Side-chain requirements of an antibody interface with an insect peptidyl-tRNA hydrolase

The chosen site on peptidyl-tRNA hydrolase from Pterygota posed a problem of mixed chemistry. An N-terminal loop and the end of a helix offered aromatic and aliphatic side chains, interspersed with charged residues, amides and exposed backbone. A binder had to cover the greasy groups without stranding the polar ones. All structures and outcomes described here were computed, and none was measured.

Target sequence: MLFFSKPLKLVVVIRVDLKLTKGKTASQAAHAAVSCFKKALDTKESVAMKWFNLGQPKIVLKVDTEDEIMNLRQKAIDSDLVTALIRDAGRTQIASNTVTCLGIGPDYDEKIDAIVKDLKLL

Starting antibody Fv: VH: EVQLVESGGGLVQPGGSLRLSCVASGFTFSGSPMNWVRQAPGKGLEWLSYISRFSLEIYYADSVKGRFTISRDNAKNSMYLQMNSLRAEDTAVYYCVRAIIRRIPSITAENLDSWGQGTLVTVSS VL: DIVMTQSPLSLPVTPGEPASISCRSSQSLVFDDYNILDWYLQKPGQSPQLLIYLASNRASGVPDRFSGSGSGTDFTLKISRVEAEDVGVYYCMQFFQSRTFGQGTRLEIK

The two are predicted to dock like this:
């Protein structure tokens, strides 16, 4: 199955209540994606490499609270999905160690959608 | 106006070496996996090799494994095939081929959608 | 390895008449609801061009007189009304396991 697969994606869920700048949001999302791929290479290598080779689809979603992030993270862990919880170092925009976003995957669309299908695009 | 232009074909003796080049234009080269396919004169098509977008996955047909090396340079929009230990049965037109990644419901698939004009390699004493 | 067998190998056709080309694989090419098989046309003096992808989907710019069908191990390419520009060699290709072409079907005007 080198040249086809069930659809795969990586999802990043951003906290829009923090009102981060566009640049900060982009950098935090990038951090989540890199951390997710690194972890997936270590634990789900075949899935990670299929996602990487087949176009690396990425979807950015939004939520309004840290509690929503932590609930999604627990559901993803319970579903055997790779996650990366991203915290800001506390530079100019928010307090130190603030949860900013959550990466989920890469994994099959149907598995991730069971967790995130009701969330809105950023 | 996708264009794939092969070069470097020619006459070579058995046991010799040859390096083919393919220059791409009209699309984002680093967005597409690439392939080599050959066709012996008057014969059918044979897939030879694959290289992923960033060279992290490389595959070969058994007929050329260990003798041919695929590579790409995304900064130059170019793909290469280094052919060593050439044999008479390697005589063929060699095609540079783009794979397009199609993401449709329930499947993601790579289809060979664009082919160059080919370059002739003749291996003869 | 998966063997792809085409028939006929040579197909003379009267212009305006239908044509049918068979492709059979040594193993099933089914993945979920999809058949992992493409069709190509190589016109005289030209490089191959994609006609049909995933057994039944016409590639961009391919006339609707071309259609693909079949499932599992048996696949068919049909041309509802052959035109002079349709002359060439038709190849099926599986990509369920690696990539393997059929031996080709030469379509000629008689």
């Amino acid at each position: 199955m080198l040249f086809f697969s069930k659809p795969l994606k990586l999802v990043v869920v951003i906290r829009v209540d923090l009102k981060l700048t566009k640049g900060k949001t982009a950098s935090q999302a990038a951090h989540a994606a890199v951390s997710c791929f690194k972890k997936a290479l270590d634990t789900k290598e075949s899935v990670a490499m299929k996602w990487f080779n087949l176009g690396q689809p990425k979807i950015v979603l939004k939520v309004d609270t840290e509690d929503e992030i932590m609930n999604l993270r627990q559901k993803a862990i319970d579903s055997d999905l790779v996650t990366a919880l991203i915290r800001d170092a506390g530079r100019t925009q928010i307090a130190s160690n603030t949860v900013t976003c959550l990466g989920i995957g890469p994994d099959y669309d149907e598995k991730i959608d069971a967790i995130v299908k009701d969330l809105k695009l950023l | 106006e996708v264009q794939l232009v092969e070069s470097g074909g020619g006459l070579v003796q058995p046991g010799g070496s040859l390096r083919l080049s393919c220059v791409a234009s009209g699309f984002t080269f680093s967005g597409s996996p690439m392939n080599w396919v050959r066709q012996a004169p008057g014969k059918g098509l044979e897939w030879l090799s694959y290289i992923s977008r960033f060279s992290l996955e490389i595959y070969y047909a058994d007929s050329v494994k260990g003798r041919f090396t695929i590579s790409r340079d995304n900064a130059k929009n170019s793909m290469y095939l280094q052919m060593n230990s050439l044999r008479a049965e390697d005589t063929a037109v060699y095609y540079c081929v783009r794979a397009i990644i199609r993401r449709i419901p329930s499947i993601t698939a790579e289809n060979l959608d664009s082919w160059g004009q080919g370059t002739l390699v003749t291996v003869s004493s | 390895d998966i063997v792809m067998t085409q028939s006929p190998l040579s197909l003379p056709v009267t212009p305006g008449e239908p044509a049918s080309i068979s492709c059979r694989s040594s193993q099933s090419l089914v993945f979920d609801d999809y058949n992992i098989l493409d069709w190509y046309l190589q016109k005289p003096g030209q490089s191959p061009q994609l006609l049909i992808y995933l057994a039944s989907n016409r590639a961009s710019g391919v006339p609707d007189r071309f259609s693909g069908s079949g499932s599992g191990t048996d696949f068919t390419l049909k041309i509802s009304r052959v035109e002079a520009e349709d002359v060439g060699v038709y190849y099926c290709m599986q990509f369920f396991q690696s990539r393997t072409f059929g031996q080709g079907t030469r379509l000629e005007i008689k």

Residues were numbered sequentially along each chain, not by an antibody convention. Binder residues are marked heavy-chain or light-chain, and the residues they contacted belong to the target. Each mutant was made from, and compared with, the parent sequence, meaning the best design up to that point.

(1) Heavy-chain R103L was combined with light-chain F95N. The arginine, in CDR-H3, had hydrogen-bonded to the Leu8 backbone, rested on Pro57 and formed a salt bridge with Asp109, while the phenylalanine, in CDR-L3, had lain against Phe3 and Phe4. The mutant was predicted to stick to the target less well than the parent sequence and was set aside. It could not be placed reliably on the target. Losing either the polar bonds or the aromatic cover could have been responsible.

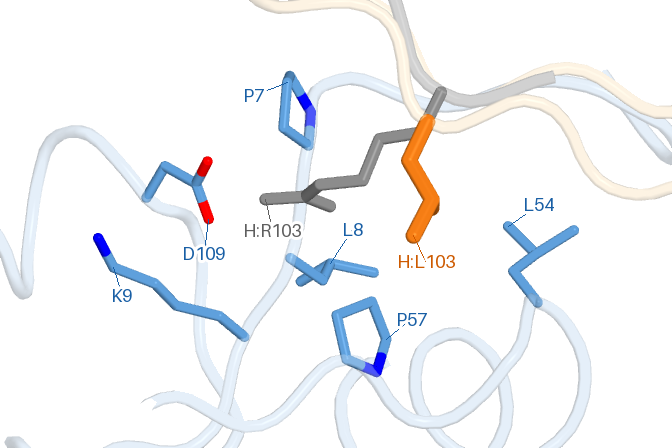
Heavy-chain R103L near target Leu8, Pro57 and Asp109, with the old side chain in gray, the new one in orange and target residues in blue. The close-ups each come from a single predicted structure, whose polar contacts are dashed; the text follows the consensus of the predictions, so the two can differ.

(2) Heavy-chain Y50R, in CDR-H2, was paired with light-chain F95W. Both original rings had touched Phe3, and the light-chain ring also Phe4. Against the parent sequence, this mutant lost on predicted affinity and was dropped. Its binding geometry was again uncertain. A positive charge or a bulkier ring may have fitted poorly around Phe3, but the swaps were not tested separately.

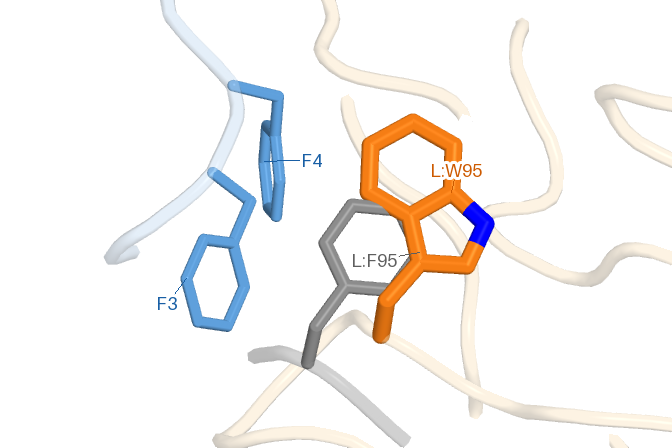
Light-chain F95W beside target Phe3 and Phe4.

(3) Heavy-chain F54W enlarged a CDR-H2 ring that had rested against Phe52 in the target helix. When binding was modelled, the mutant bound about as strongly as the parent sequence, which was retained. Tryptophan kept the Phe52 contact, while heavy-chain Glu57 lost touch with Asn53. The larger ring apparently found little more to cover.

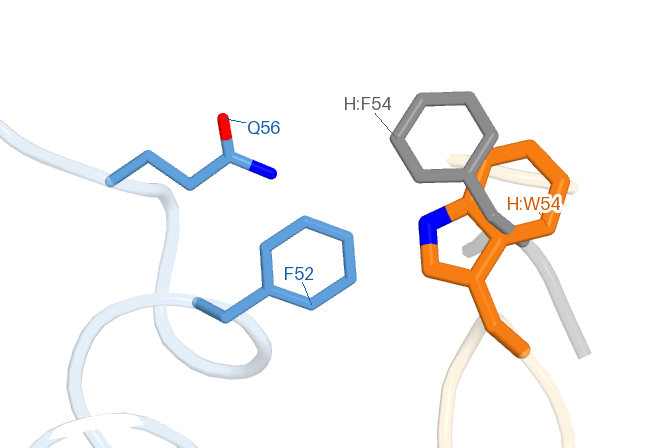
Heavy-chain F54W with target Phe52 and Gln56.

(4) Heavy-chain Y50D and light-chain F96R put charges in place of rings that had contacted Phe3 and Phe4, respectively. The binder bearing both was expected to stick about as well as the parent sequence and was not adopted. Each new side chain kept its predecessor's partner, and heavy-chain Trp47, in the framework, came into contact with Phe3. That contact may have offset a loss, though neither original ring seemed indispensable.

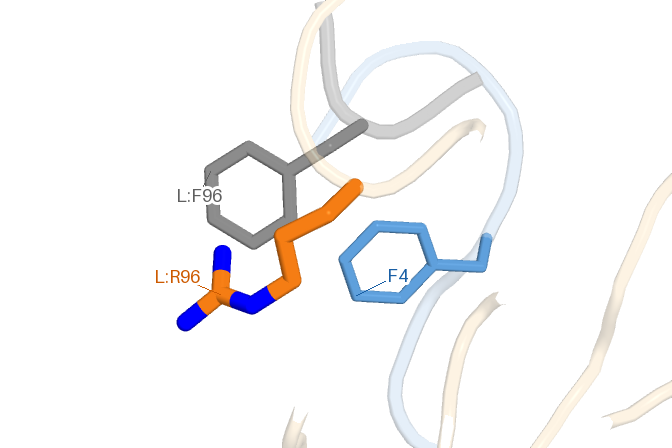
Light-chain F96R beside target Phe4.

(5) Heavy-chain F54Y added a hydroxyl to the ring facing Phe52. The mutant tied with the parent sequence on computed affinity, so the parent stayed. Tyrosine met Phe52 just as phenylalanine and tryptophan had, suggesting that any of these aromatic faces sufficed.

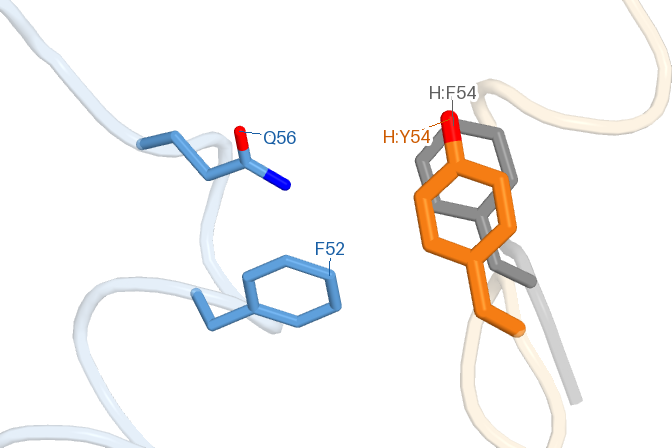
Heavy-chain F54Y with target Phe52 and Gln56.

(6) Heavy-chain I107L and T108V altered neighbouring CDR-H3 residues. The isoleucine had touched Phe4, and the threonine had touched Leu54 while forming a backbone-to-backbone hydrogen bond with Ser5. This mutant was predicted to bind more strongly than the parent sequence and replaced it. All those contacts persisted, the valine also reached Pro7, and heavy-chain Trp47 engaged Phe3. Valine resembles threonine with a methyl in place of the hydroxyl, which plausibly suited the nonpolar surface of Pro7 and Leu54, although neither swap could be credited alone.

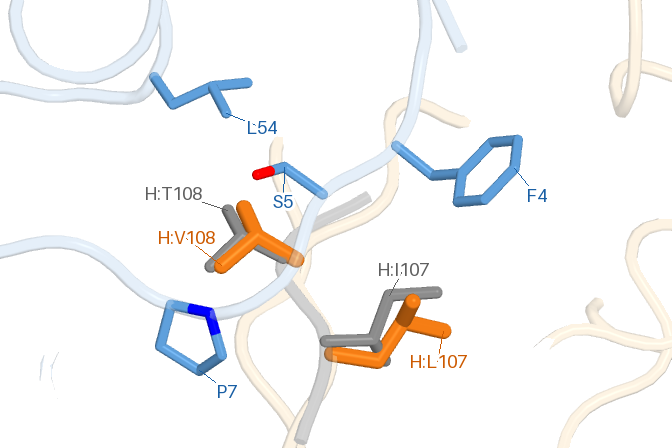
Heavy-chain T108V and I107L with target Phe4, Ser5, Pro7 and Leu54.

(7) Heavy-chain L56N placed an amide in CDR-H2, where leucine had lain against Met49 and Phe52. The binder bearing it stuck better than the parent sequence in the model and became the new parent. Asparagine gave up Phe52, kept Met49 and hydrogen-bonded to Asn53. Meanwhile heavy-chain Glu57 lost its hydrogen bond and packing with Asn53, and heavy-chain Glu110 lost contact with Leu54. A neutral amide, able both to donate and to accept hydrogen bonds, was probably the better partner for the target's asparagine.

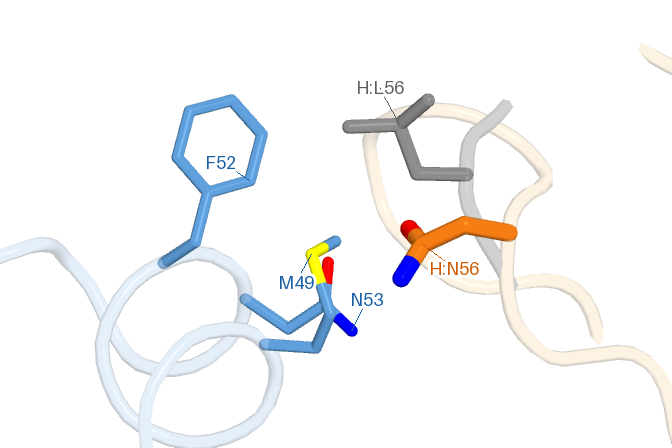
Heavy-chain L56N with target Met49, Phe52 and Asn53.

(8) Heavy-chain L107R and light-chain F96L changed residues that had both contacted Phe4. Against the parent sequence, the mutant lost heavily on predicted affinity and was discarded. The arginine touched Phe4 and Lys6, while the leucine left Phe4 for Met1. Heavy-chain Tyr59 lost Phe3 and light-chain Phe31 lost Lys6. New contacts elsewhere, including a salt bridge from heavy-chain Glu57 to Lys50, did not compensate. Like charges meeting at Lys6 and disturbed packing around Phe4 were both plausible causes.

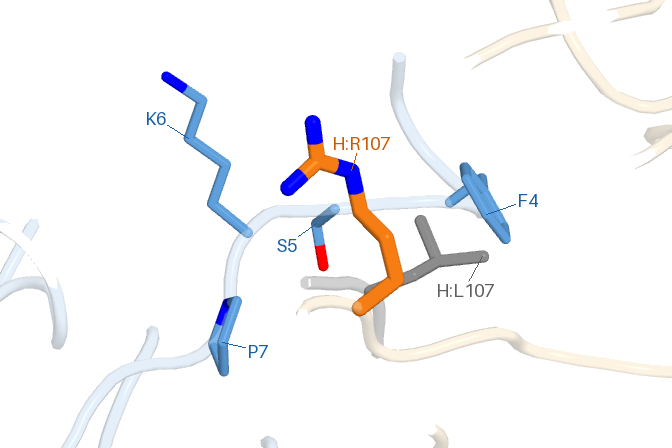
Heavy-chain L107R with target Phe4, Ser5, Lys6 and Pro7.

(9) Heavy-chain F54Y, at the Phe52 contact, was combined with light-chain R99L, where a CDR-L3 arginine had lain against Phe3. In the computed comparison, the mutant bound less strongly than the parent sequence and went no further. Both contacts survived, so they did not explain the decline. Since F54Y alone had been neutral in an earlier parent, suspicion fell on the leucine, which lacks arginine's reach and flat end group.

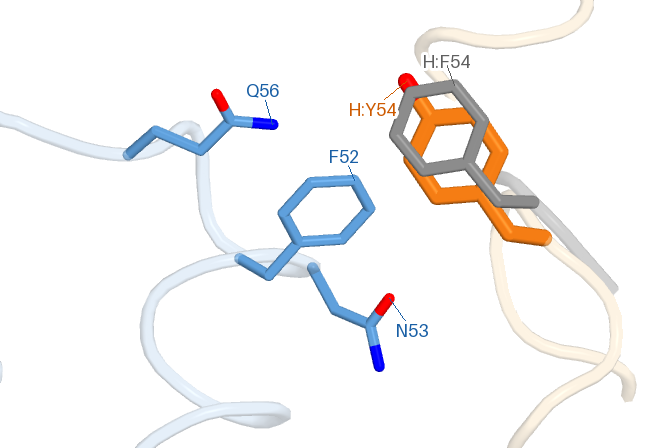
Heavy-chain F54Y with target Phe52, Asn53 and Gln56.

(10) Heavy-chain R103E was paired with light-chain S98G. In this parent the arginine hydrogen-bonded to the Leu54 backbone and rested on Pro57, whereas the serine only grazed Phe3. The mutant was predicted to stick far less well than the parent sequence and was rejected. Glutamate merely brushed Leu54 and Pro57, and glycine stayed marginal to Phe3. A carboxylate cannot donate a hydrogen bond to a backbone carbonyl, making the charge reversal the likelier cause.

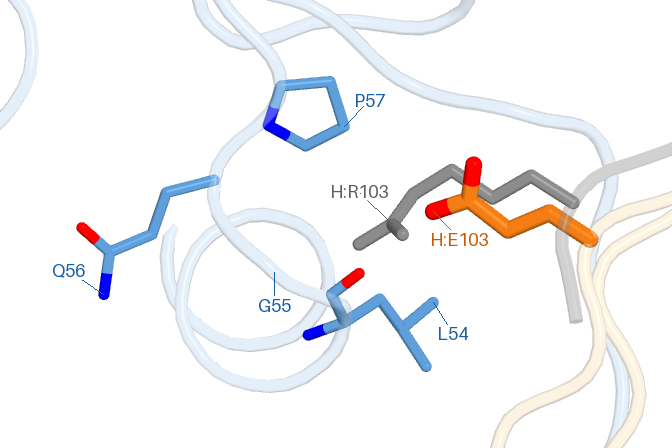
Heavy-chain R103E with target Leu54, Gly55, Gln56 and Pro57.

(11) Heavy-chain R53L replaced a CDR-H2 arginine that had only skimmed the target from Phe52 to Gln56. The mutant won on modelled affinity against the parent sequence and was carried forward. Leucine settled against Asn53. A compact nonpolar side chain probably fitted this end of the helix more cheaply than a flexible, charged one lacking a firm partner.

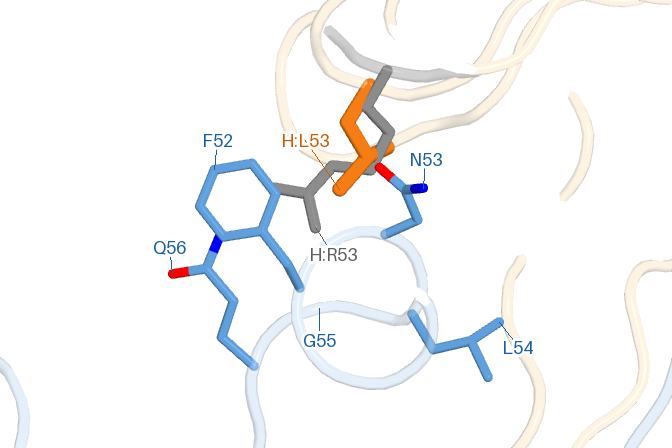
Heavy-chain R53L beside the target stretch from Phe52 to Gln56.

(12) Heavy-chain I101K and L107Y changed aliphatic CDR-H3 residues that had covered Leu54 and Phe4, respectively. The mutant was computed to bind far less strongly than the parent sequence and was abandoned. Lysine still touched Leu54, tyrosine spread across Phe4, Ser5 and Lys6, and further residues gathered around Phe4. However, heavy-chain Trp47 and Tyr59 lost Phe3, and heavy-chain Val108 lost Leu54. Charge beside Leu54, or bulk displacing the N-terminal loop, may have been to blame. Mutant 8 had likewise enlarged heavy-chain residue 107 and lost a Phe3 contact.

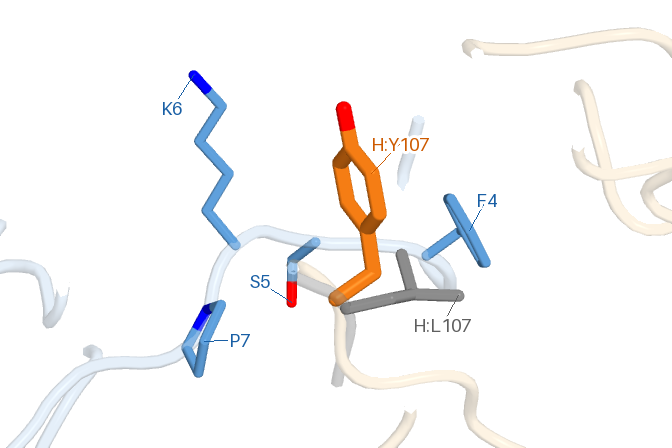
Heavy-chain L107Y with target Phe4, Ser5, Lys6 and Pro7.

(13) Light-chain S98E and R99Y replaced the serine at the fringe of Phe3 and the arginine lying against it. The binder bearing them was expected to stick about as well as the parent sequence, which was kept. Glutamate remained peripheral and tyrosine took over the Phe3 contact, while heavy-chain Trp47 lost its own. Taken with mutant 9, this hinted that a long side chain with a flat end suited light-chain position 99.

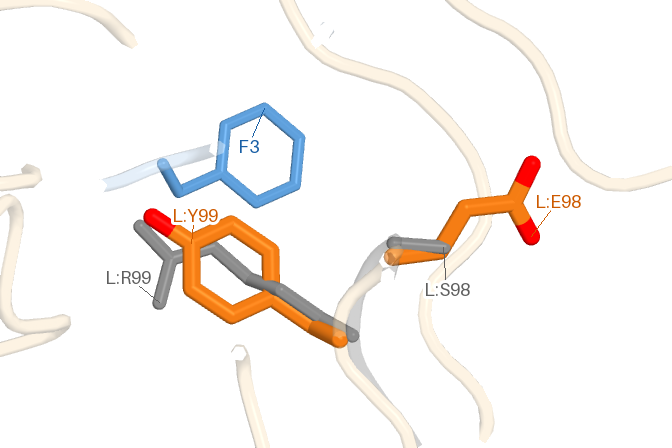
Light-chain R99Y and S98E beside target Phe3.

(14) Heavy-chain E110L removed a charge from a CDR-H3 residue that had both lain against Phe3 and hydrogen-bonded to it, backbone to backbone. Against the parent sequence, the mutant won on predicted affinity and took its place. Leucine preserved both interactions. The hydrogen bond needed no particular side chain, so the gain probably came from no longer burying a carboxylate beside an aromatic ring.

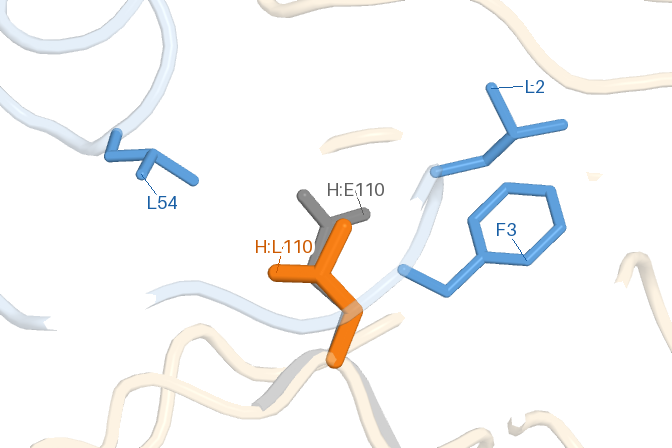
Heavy-chain E110L with target Leu2, Phe3 and Leu54.

(15) Heavy-chain L53R restored the original arginine where leucine had contacted Asn53. When modelled, the mutant bound less strongly than the parent sequence, and leucine was retained. Arginine also met Asn53 this time, so contact alone did not explain the difference. The result agreed with mutant 11 and again suggested a cost for charge or flexibility here.

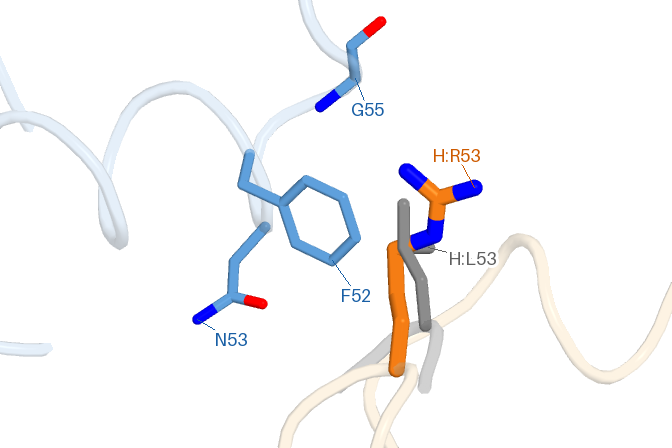
Heavy-chain L53R with target Phe52, Asn53 and Gly55.

(16) Light-chain Q97T shortened a CDR-L3 residue that had made no consistent contact with the target. The mutant was predicted to stick about as well as the parent sequence and was not taken up. Threonine found no lasting partner either, as expected for a position outside the interface.

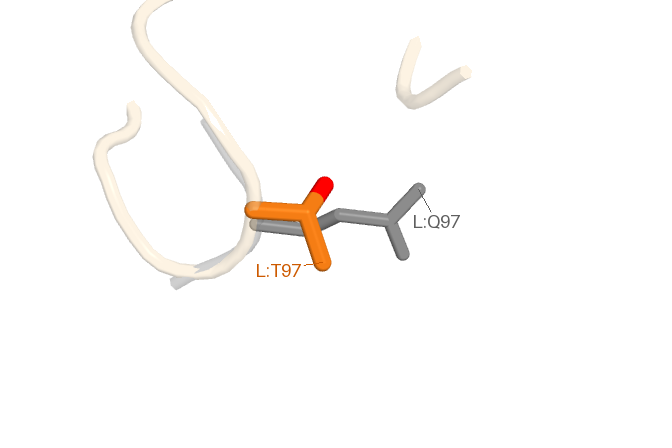
Light-chain Q97T, with no target residue near enough to be drawn.

(17) Light-chain S98G, now alone, removed the side chain that had grazed Phe3. It tied with the parent sequence on computed affinity, leaving the parent unchanged. Glycine formed a backbone-to-backbone hydrogen bond with Met1, to no evident benefit, perhaps because a chain terminus is mobile. This neutrality further implicated heavy-chain R103E in the decline of mutant 10.

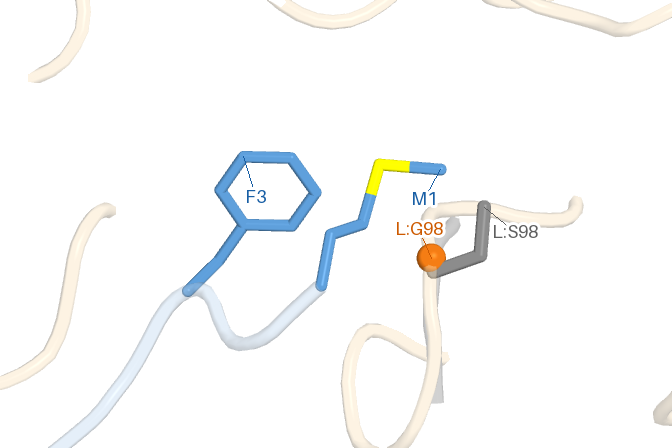
Light-chain S98G with target Met1 and Phe3.

The best design overall was mutant 14, which carried heavy-chain R53L, L56N, I107L, T108V and E110L with an unchanged light chain. It was predicted to bind far better than the starting antibody, and its interface was modelled with confidence.

Final sequence: VH: EVQLVESGGGLVQPGGSLRLSCVASGFTFSGSPMNWVRQAPGKGLEWLSYISLFSNEIYYADSVKGRFTISRDNAKNSMYLQMNSLRAEDTAVYYCVRAIIRRIPSLVALNLDSWGQGTLVTVSS VL: DIVMTQSPLSLPVTPGEPASISCRSSQSLVFDDYNILDWYLQKPGQSPQLLIYLASNRASGVPDRFSGSGSGTDFTLKISRVEAEDVGVYYCMQFFQSRTFGQGTRLEIK

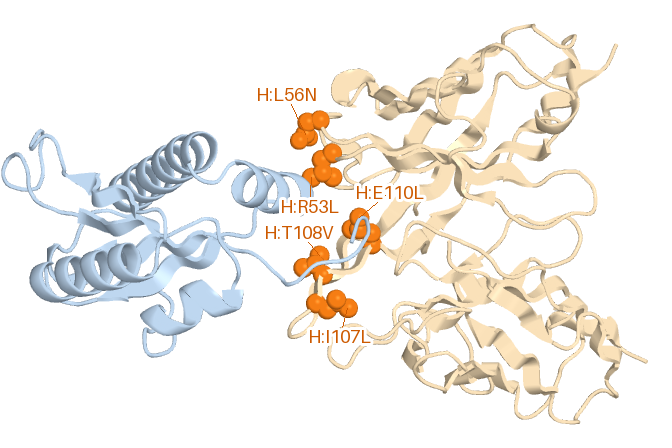
The final complex, with the target in pale blue, the binder in pale orange and side chains differing from the start as orange spheres.

The predictions favored a largely nonpolar enclosure for the target's Phe3 and Phe4. Heavy-chain Trp47, Tyr50, Tyr59 and Leu110 and light-chain Phe95 and Arg99 surrounded Phe3, while heavy-chain Leu107 and light-chain Phe31, Ile36 and Phe96 met Phe4. Aliphatic side chains were favored at heavy-chain positions 101, 107, 108 and 110, with the first covering Leu54 and the last two anchoring the target loop through backbone hydrogen bonds. Along the helix, the preferred heavy-chain residues were leucine at 53, an aromatic ring at 54 for Phe52, and asparagine at 56 for Asn53. Heavy-chain Arg103 appeared worth keeping for its hydrogen bond to the target backbone, and light-chain Asp32, never varied, paired with Lys6.

The predictions disfavored arginine at heavy-chain position 53 and glutamate at 110. On the less certain evidence of paired swaps, they also argued against bulk at heavy-chain 107, charge at heavy-chain 101, leucine at light-chain 99, and replacing heavy-chain Arg103 or light-chain Phe95. Swaps at light-chain 97 and 98 offered little, and added contacts did not by themselves raise predicted affinity. What the models rewarded was a side chain whose size and polarity matched the patch of target it faced.